Client: The target is the iron dependent repressor metal binding and dimerisation domain-containing protein from bacteria.

Target sequence: MSNEVWKEFAAHEVTHSVAHYLTTIQELRQVKGYAILKDVADGLQVTKGSVSVQIKNLKERGLVTEIDRHHLCLTEDGEKVAMQVVYNREVVTTFFHKVLGLDPESAEIDACKIEHLLSHEASEKLLGLVQLLSQDEPVVASFLKKFNSFKVTCPEHENCDVCEDVCLEGQ

Starting minibinder: SEEEEVEEFIESLFSLGDEEALAKLKDEASKNPHLLEQFDYYYKRFKEQGYSISMFIIYFAFVLRRVARRA

Predicted structure:
């Protein structure tokens, strides 16, 4: 149930920290044309020593390479991971903001927490849902009216279809 | 502000079909040789990975936002 990008994502065991290192290097190169260790440390608000250790690990994993002395680049595999992570962030942010009604800052913060966890398929289907709900059609308007006025209810434990054995609302 | 102008531009892309949005995005990237190089690089990468035009538009709109925040 996965495409080539999901296979690369799983093969590299992307953690929250790895995702942030890769997307920070990608951003620096997109914005400034280069990425150096100090700028990565500043962007992540960690020490240069910590960055040096993690960069060594990312190089050993084939996600980061060094051009000239001290200039960092993403490898082909590193770019694939960073591209997927950023795509996940943008899709989830849009869903949280445009569909769920979270303010833009809250939407991005929450999306950043989970961006490295979503499969490509999940993100692609979520984008499809967002696009469908953005259509100017009567059925969409009717759904959104009901959705926005819907009050969450929690039936008794034995009749709950949402929570299996433990009711989350009662906790 | 330049960030507000970029956000308005990005919002206008979401009202368009993929082909029209892609064309507008490329025109915007062409204003800056660095952005155009990145547009061509990532467009090729997305195609090679089998990703849709919609995915590329979402991704590159984010790149525009990153660059605008620096300016």
């Amino acid at each position: 149930m996965s495409n080539e990008v999901w296979k690369e994502f799983a093969a590299h065991e992307v953690t929250h920290s790895v995702a942030h290192y890769l997307t920070t290097i990608q951003e620096l190169r997109q914005v400034k044309g280069y990425a150096i260790l100090k700028d990565v440390a500043d962007g992540l608000q960690v020490t240069k020593g910590s960055v040096s250790v993690q960069i060594k690990n990312l190089k050993e994993r084939g996600l980061v390479t060094e051009i000239d002395r001290h200039h960092l680049c993403l490898t082909e595999d590193g770019e694939k991971v960073a591209m997927q992570v950023v795509y996940n962030r943008e899709v989830v942010t849009t869903f949280f903001h445009k569909v769920l009604g979270l303010d833009p800052e809250s939407a991005e913060i929450d999306a950043c927490k989970i961006e490295h966890l979503l499969s490509h398929e999940a993100s692609e289907k979520l984008l499809g849902l967002v696009q469908l709900l953005s259509q100017d059609e009567p059925v969409v308007a009717s759904f959104l009216k009901k959705f926005n006025s819907f009050k969450v209810t929690c039936p008794e434990h034995e009749n709950c279809d949402v929570c299996e054995d433990v009711c989350l609302e009662g906790q | 502000s330049e960030e507000e102008e970029v956000e308005e531009f990005i919002e206008s892309l979401f009202s368009l079909g993929d082909e029209e949005a892609l064309a507008k995005l490329k025109d915007e990237a062409s204003k800056n040789p660095h952005l155009l190089e990145q547009f061509d690089y990532y467009y090729k990468r997305f195609k090679e990975q089998g990703y849709s035009i919609s995915m590329f538009i979402i991704y590159f709109a984010f790149v525009l936002r990153r660059v605008a925040r620096r300016a």

Consultant: Every structure and binding outcome here is computed rather than measured.

Client: What does G17P do in the binder?

Consultant: It is predicted to be tolerated, with no real gain, so the starting design remains the current lead. Neither glycine nor the more rigid proline makes a lasting target contact from this loop.

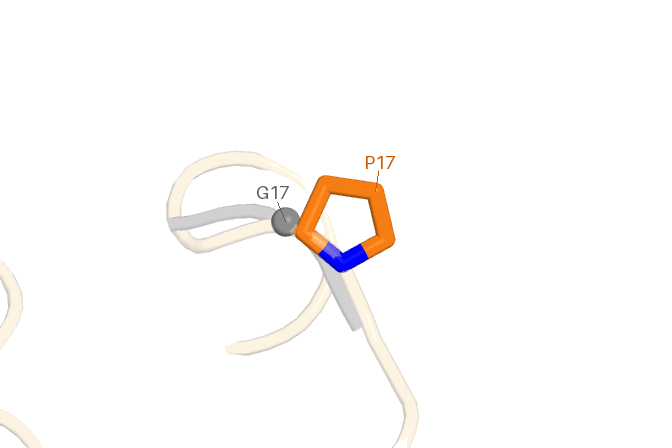
G17P, with old in gray and new in orange; target residues, blue in close-ups, are too distant to appear here. In every panel, a dashed line is a polar contact in that particular model; the description keeps to bonds found in a majority of the models.

Client: What about E11F+F62L, in helices 1 and 4?

Consultant: Predicted affinity is lower. F11 lies against target T94 and K98 but cannot keep glutamate's salt bridge to K98. L62 retains phenylalanine's contact with target V86 and loses E90. Either mutation could be responsible.

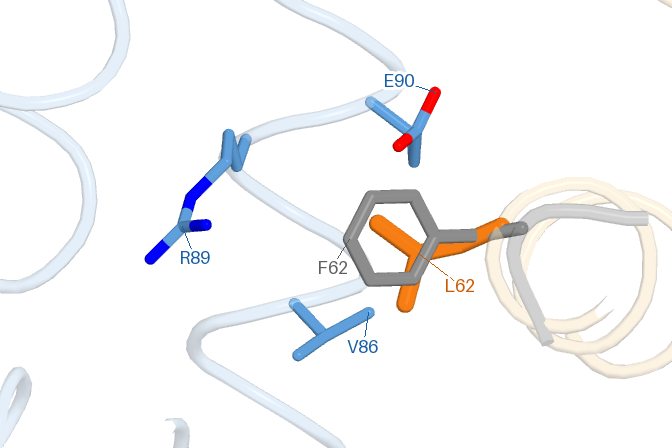
F62L beside target V86, R89 and E90.

Client: And Q38L, in helix 3?

Consultant: It is predicted to be advantageous and becomes the current lead. Leucine still rests against target Q30, giving up a hydrogen bond to its backbone. Elsewhere, binder F14, M55 and Y59 gain contacts with target T94, Q84 and Q26 respectively, while binder R45 loses its salt bridge to target E76. The benefit may come from a closer fit across the interface.

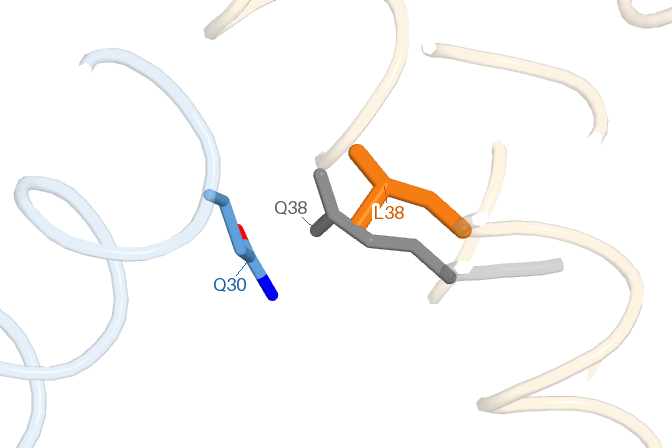
Q38L next to target Q30.

Client: How does Q49Y fare, further along that helix?

Consultant: Predicted affinity is about the same, so it is not kept. Glutamine's hydrogen bond to target E76 gives way to a ring lying against E76, K80 and M83, apparently an even trade.

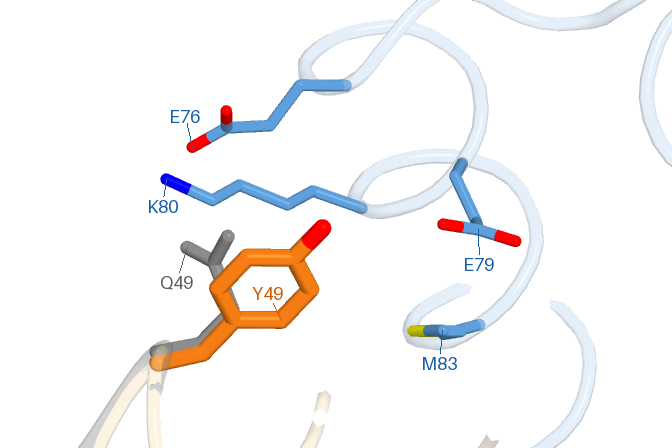
Q49Y with target E76, E79, K80 and M83.

Client: What happens with D18Y+I58D, in helices 2 and 4?

Consultant: The modelled interaction gets much weaker. Position 18 goes from no lasting contact to brushing target Q131. I58 sits against target Y87, E90 and L127, whereas aspartate only grazes L127. A negative charge in this largely nonpolar patch, beside acidic E90, is the likelier cause, though neither mutation is isolated.

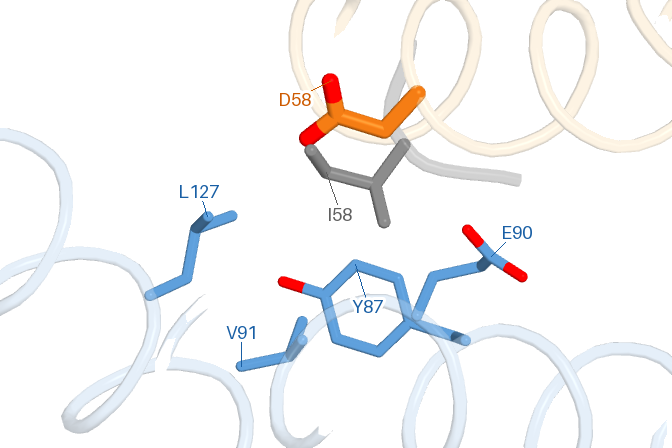
I58D among target Y87, E90, V91 and L127.

Client: And L38H+S54H, in helices 3 and 4?

Consultant: The pair is predicted to be severely damaging. In the current lead, L38 meets target Q30, and S54 skims target L127 and Q131. The variant cannot be placed reliably on the target, so there are no new contacts to explain the loss.

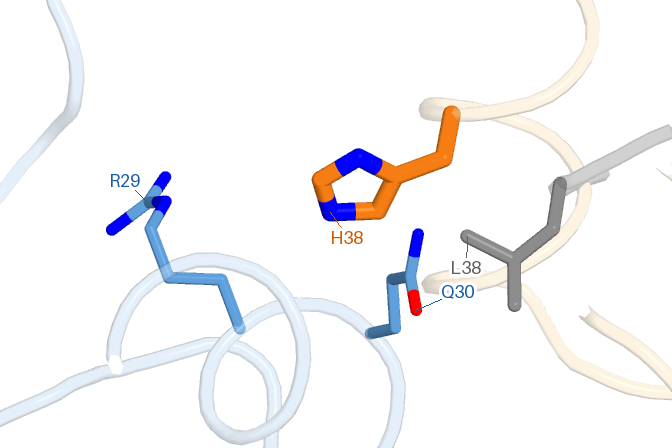
L38H near target R29 and Q30.

Client: What does S54F do alone?

Consultant: Predicted affinity is lower. Phenylalanine makes fuller contact with target L127 and Q131, but binder E11, F14 and M55 lose their links to target K98, T94 and Q84. The bulky ring may nudge the binder out of position.

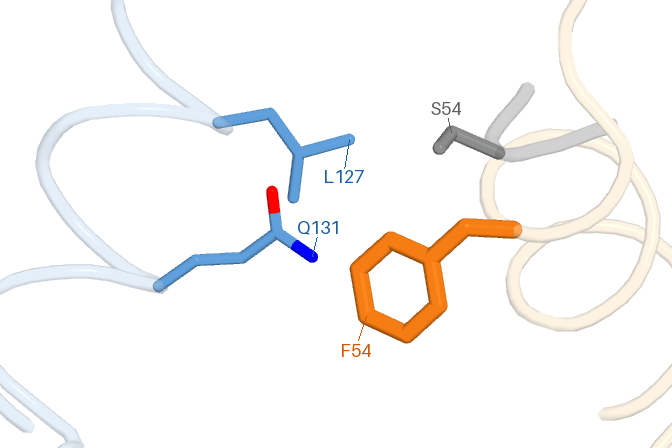
S54F with target L127 and Q131.

Client: How about Q49Y+I58V?

Consultant: The modelled interaction gets stronger, and both mutations join Q38L in the current lead. Y49 again trades a hydrogen bond for contact with target E76, K80 and M83. V58 keeps isoleucine's target partners, Y87, E90 and L127. Since Q49Y alone is neutral, the gain seems to need valine, by itself or with tyrosine, perhaps because a smaller nonpolar group fits more easily.

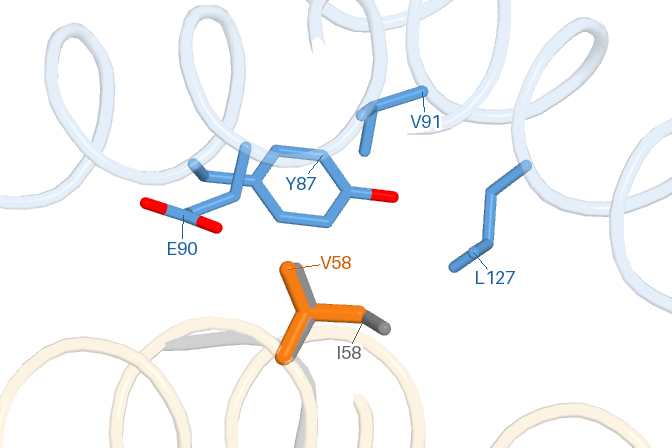
I58V amid target Y87, E90, V91 and L127.

Client: What is the effect of Y59S, in helix 4?

Consultant: It is predicted to be damaging. Tyrosine hydrogen-bonds to target Q26 and Q30 and lies against Q26, M83 and V86. Serine loses those bonds and only skims target M83, V86 and Y87, probably leaving this nonpolar surface poorly covered.

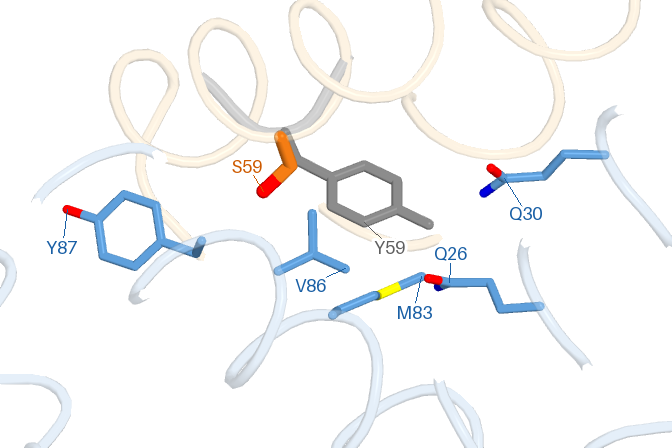
Y59S with target Q26, Q30, M83, V86 and Y87.

Client: And Y59F?

Consultant: It is predicted to be tolerated, without improvement, so tyrosine stays. Phenylalanine also loses the hydrogen bonds but preserves the packing against target Q26, M83 and V86. This suggests that the ring matters more than the hydroxyl.

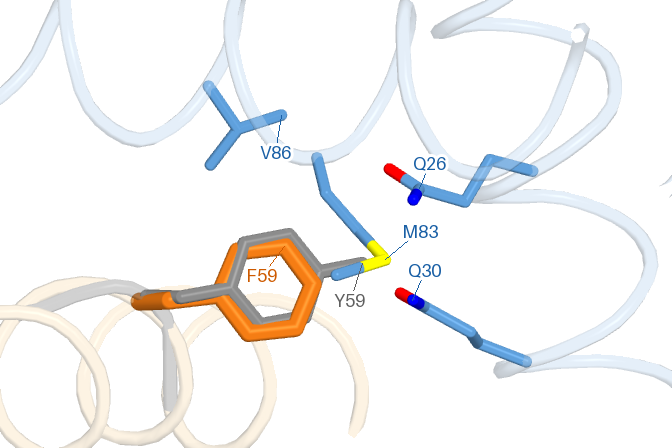
Y59F facing target Q26, Q30, M83 and V86.

Client: What about F46A+Y59H?

Consultant: The modelled interaction gets weaker. In helix 3, alanine hardly reaches target M83, which F46 covers. H59 still meets target M83 and V86 but loses Q26 and Q30. Both mutations reduce the nonpolar bulk around M83, a plausible cause, though their effects cannot be separated.

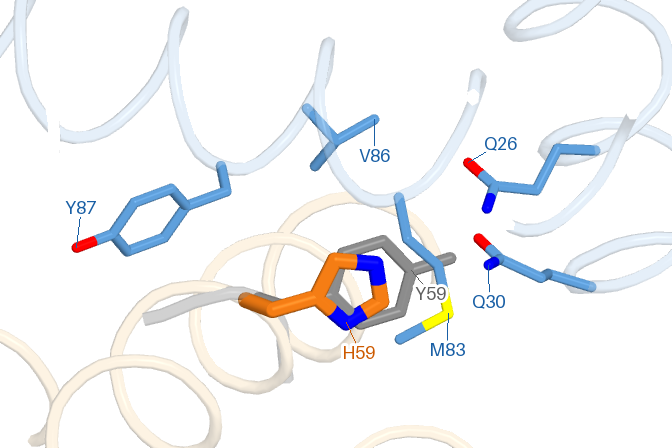
Y59H beside target Q26, Q30, M83, V86 and Y87.

Client: And Y49G+Y59R?

Consultant: Predicted affinity is far lower, and no dependable bound arrangement emerges. Both tyrosines touch target M83 in the current lead. Glycine removes a side chain and can loosen a helix, while arginine brings charge to a nonpolar patch. Either could contribute.

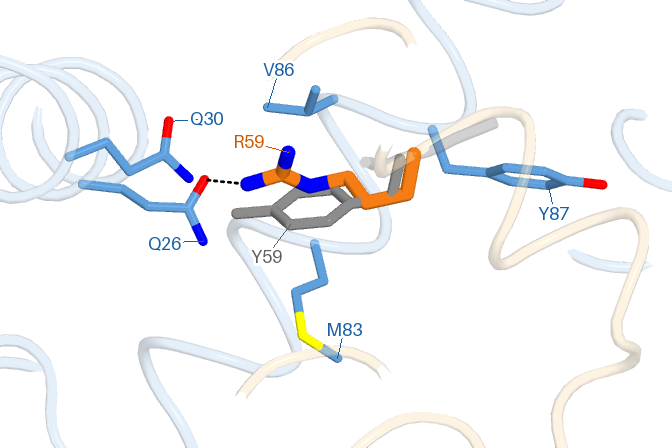
Y59R with target Q26, Q30, M83, V86 and Y87.

Client: How does F62S fare?

Consultant: Predicted affinity is higher, making this variant the current lead. Phenylalanine rests against target V86 and E90, which serine scarcely reaches, and binder R66 loses a hydrogen bond to the backbone of target T23. These contacts do not explain the gain.

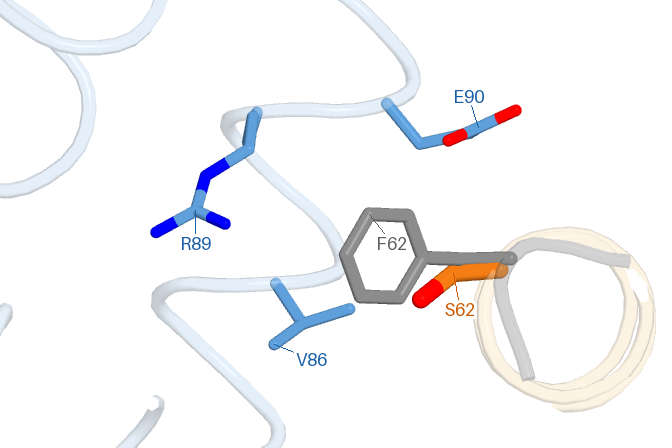
F62S near target V86, R89 and E90.

Client: What does M55S do, in helix 4?

Consultant: The modelled interaction is essentially unchanged, and methionine stays. Serine keeps the contact with target Y87 but loses Q84. Helix 1 sheds contacts while binder Y42 and R45 gain them with target E79 and M83, which may compensate.

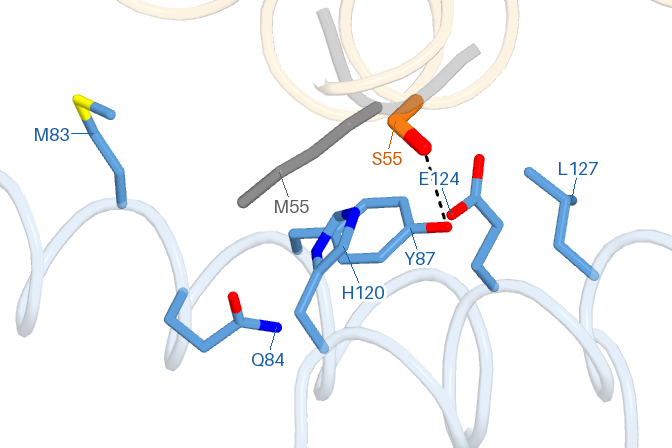
M55S with nearby target residues, including Q84, Y87 and H120.

Client: And R69Y, near the binder's C-terminus?

Consultant: It is predicted to be tolerated but no better, so it is not adopted. Arginine only brushes target E108 and tyrosine finds no stable partner, consistent with a peripheral position.

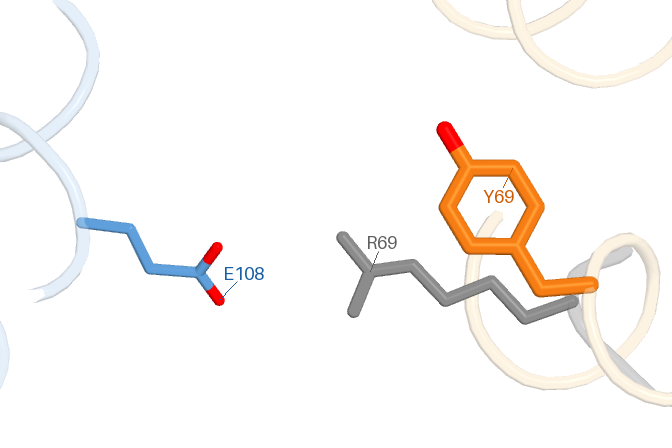
R69Y and target E108.

Client: What about S62K?

Consultant: Predicted affinity holds level, so serine remains. Lysine makes firmer contact with target V86 but forms no salt bridge with nearby E90. Binder Y42 gains a hydrogen bond to target E79 while binder E11 loses its salt bridge to target K98, possibly balancing out.

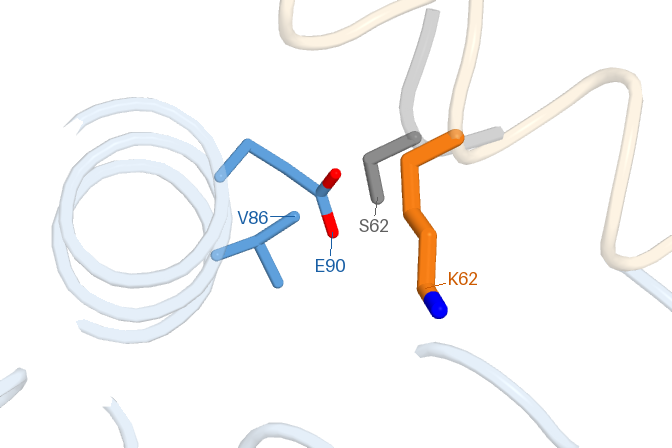
S62K beside target V86 and E90.

Client: And R45E, in helix 3?

Consultant: It is predicted to be damaging, and arginine stays. R45 forms a salt bridge with target E79, whereas glutamate loses it and sits near the likewise negative target E76. Repulsion from this acidic patch is a likely explanation.

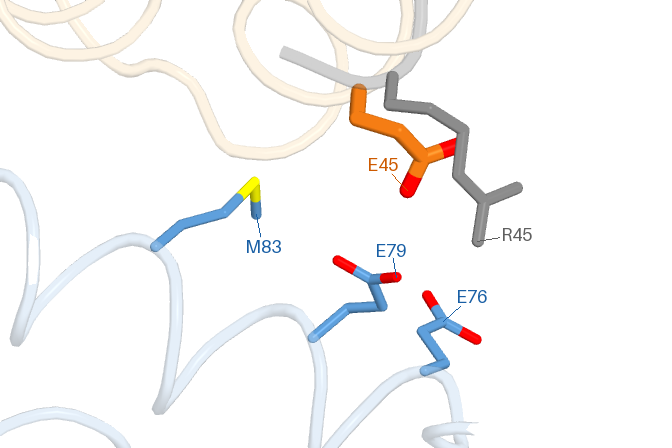
R45E facing target E76, E79 and M83.

Client: Which design comes out best overall?

Consultant: The one carrying Q38L+Q49Y+I58V+F62S, whose predicted affinity is far higher than the starting design's and whose interface is confidently modelled.

Its sequence: SEEEEVEEFIESLFSLGDEEALAKLKDEASKNPHLLELFDYYYKRFKEYGYSISMFIVYFASVLRRVARRA

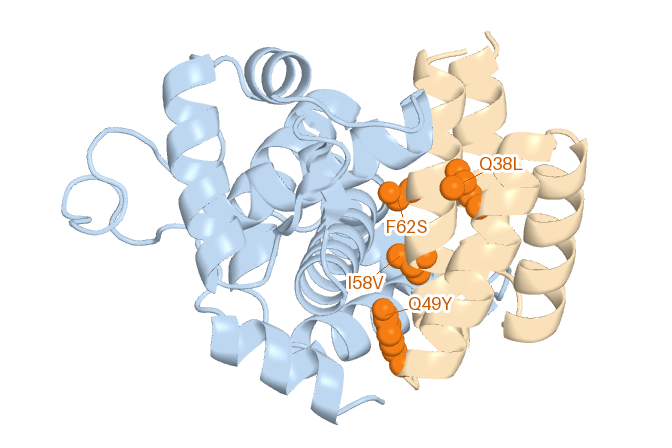
The final complex, with the target pale blue, the binder pale orange and side chains that differ from the start as orange spheres.

Client: So what does this target want from a binder?

Consultant: The predictions favor a nonpolar center on helices 3 and 4, with aromatic binder residues Y42, F46, Y49 and Y59, plus Y51 in the connecting loop, gathered around target M83. Tyrosine or phenylalanine suits position 59. They also favor leucine at 38 against target Q30 and, alongside Y49, a compact valine at 58 against target Y87 and L127. At 62, serine or lysine is preferred to phenylalanine, so more contact is not always better.

Around that center, the favored design pairs binder R45 with target E79, E11 with K98, R65 with E90 and R66 with E27, although only R45 is varied alone. The predictions argue against a negative charge at 45, a bulky ring at 54 and serine at 59. Less certainly, because the evidence comes from paired mutations, they also discourage an acidic residue at 58 and stripping other rings away from target M83.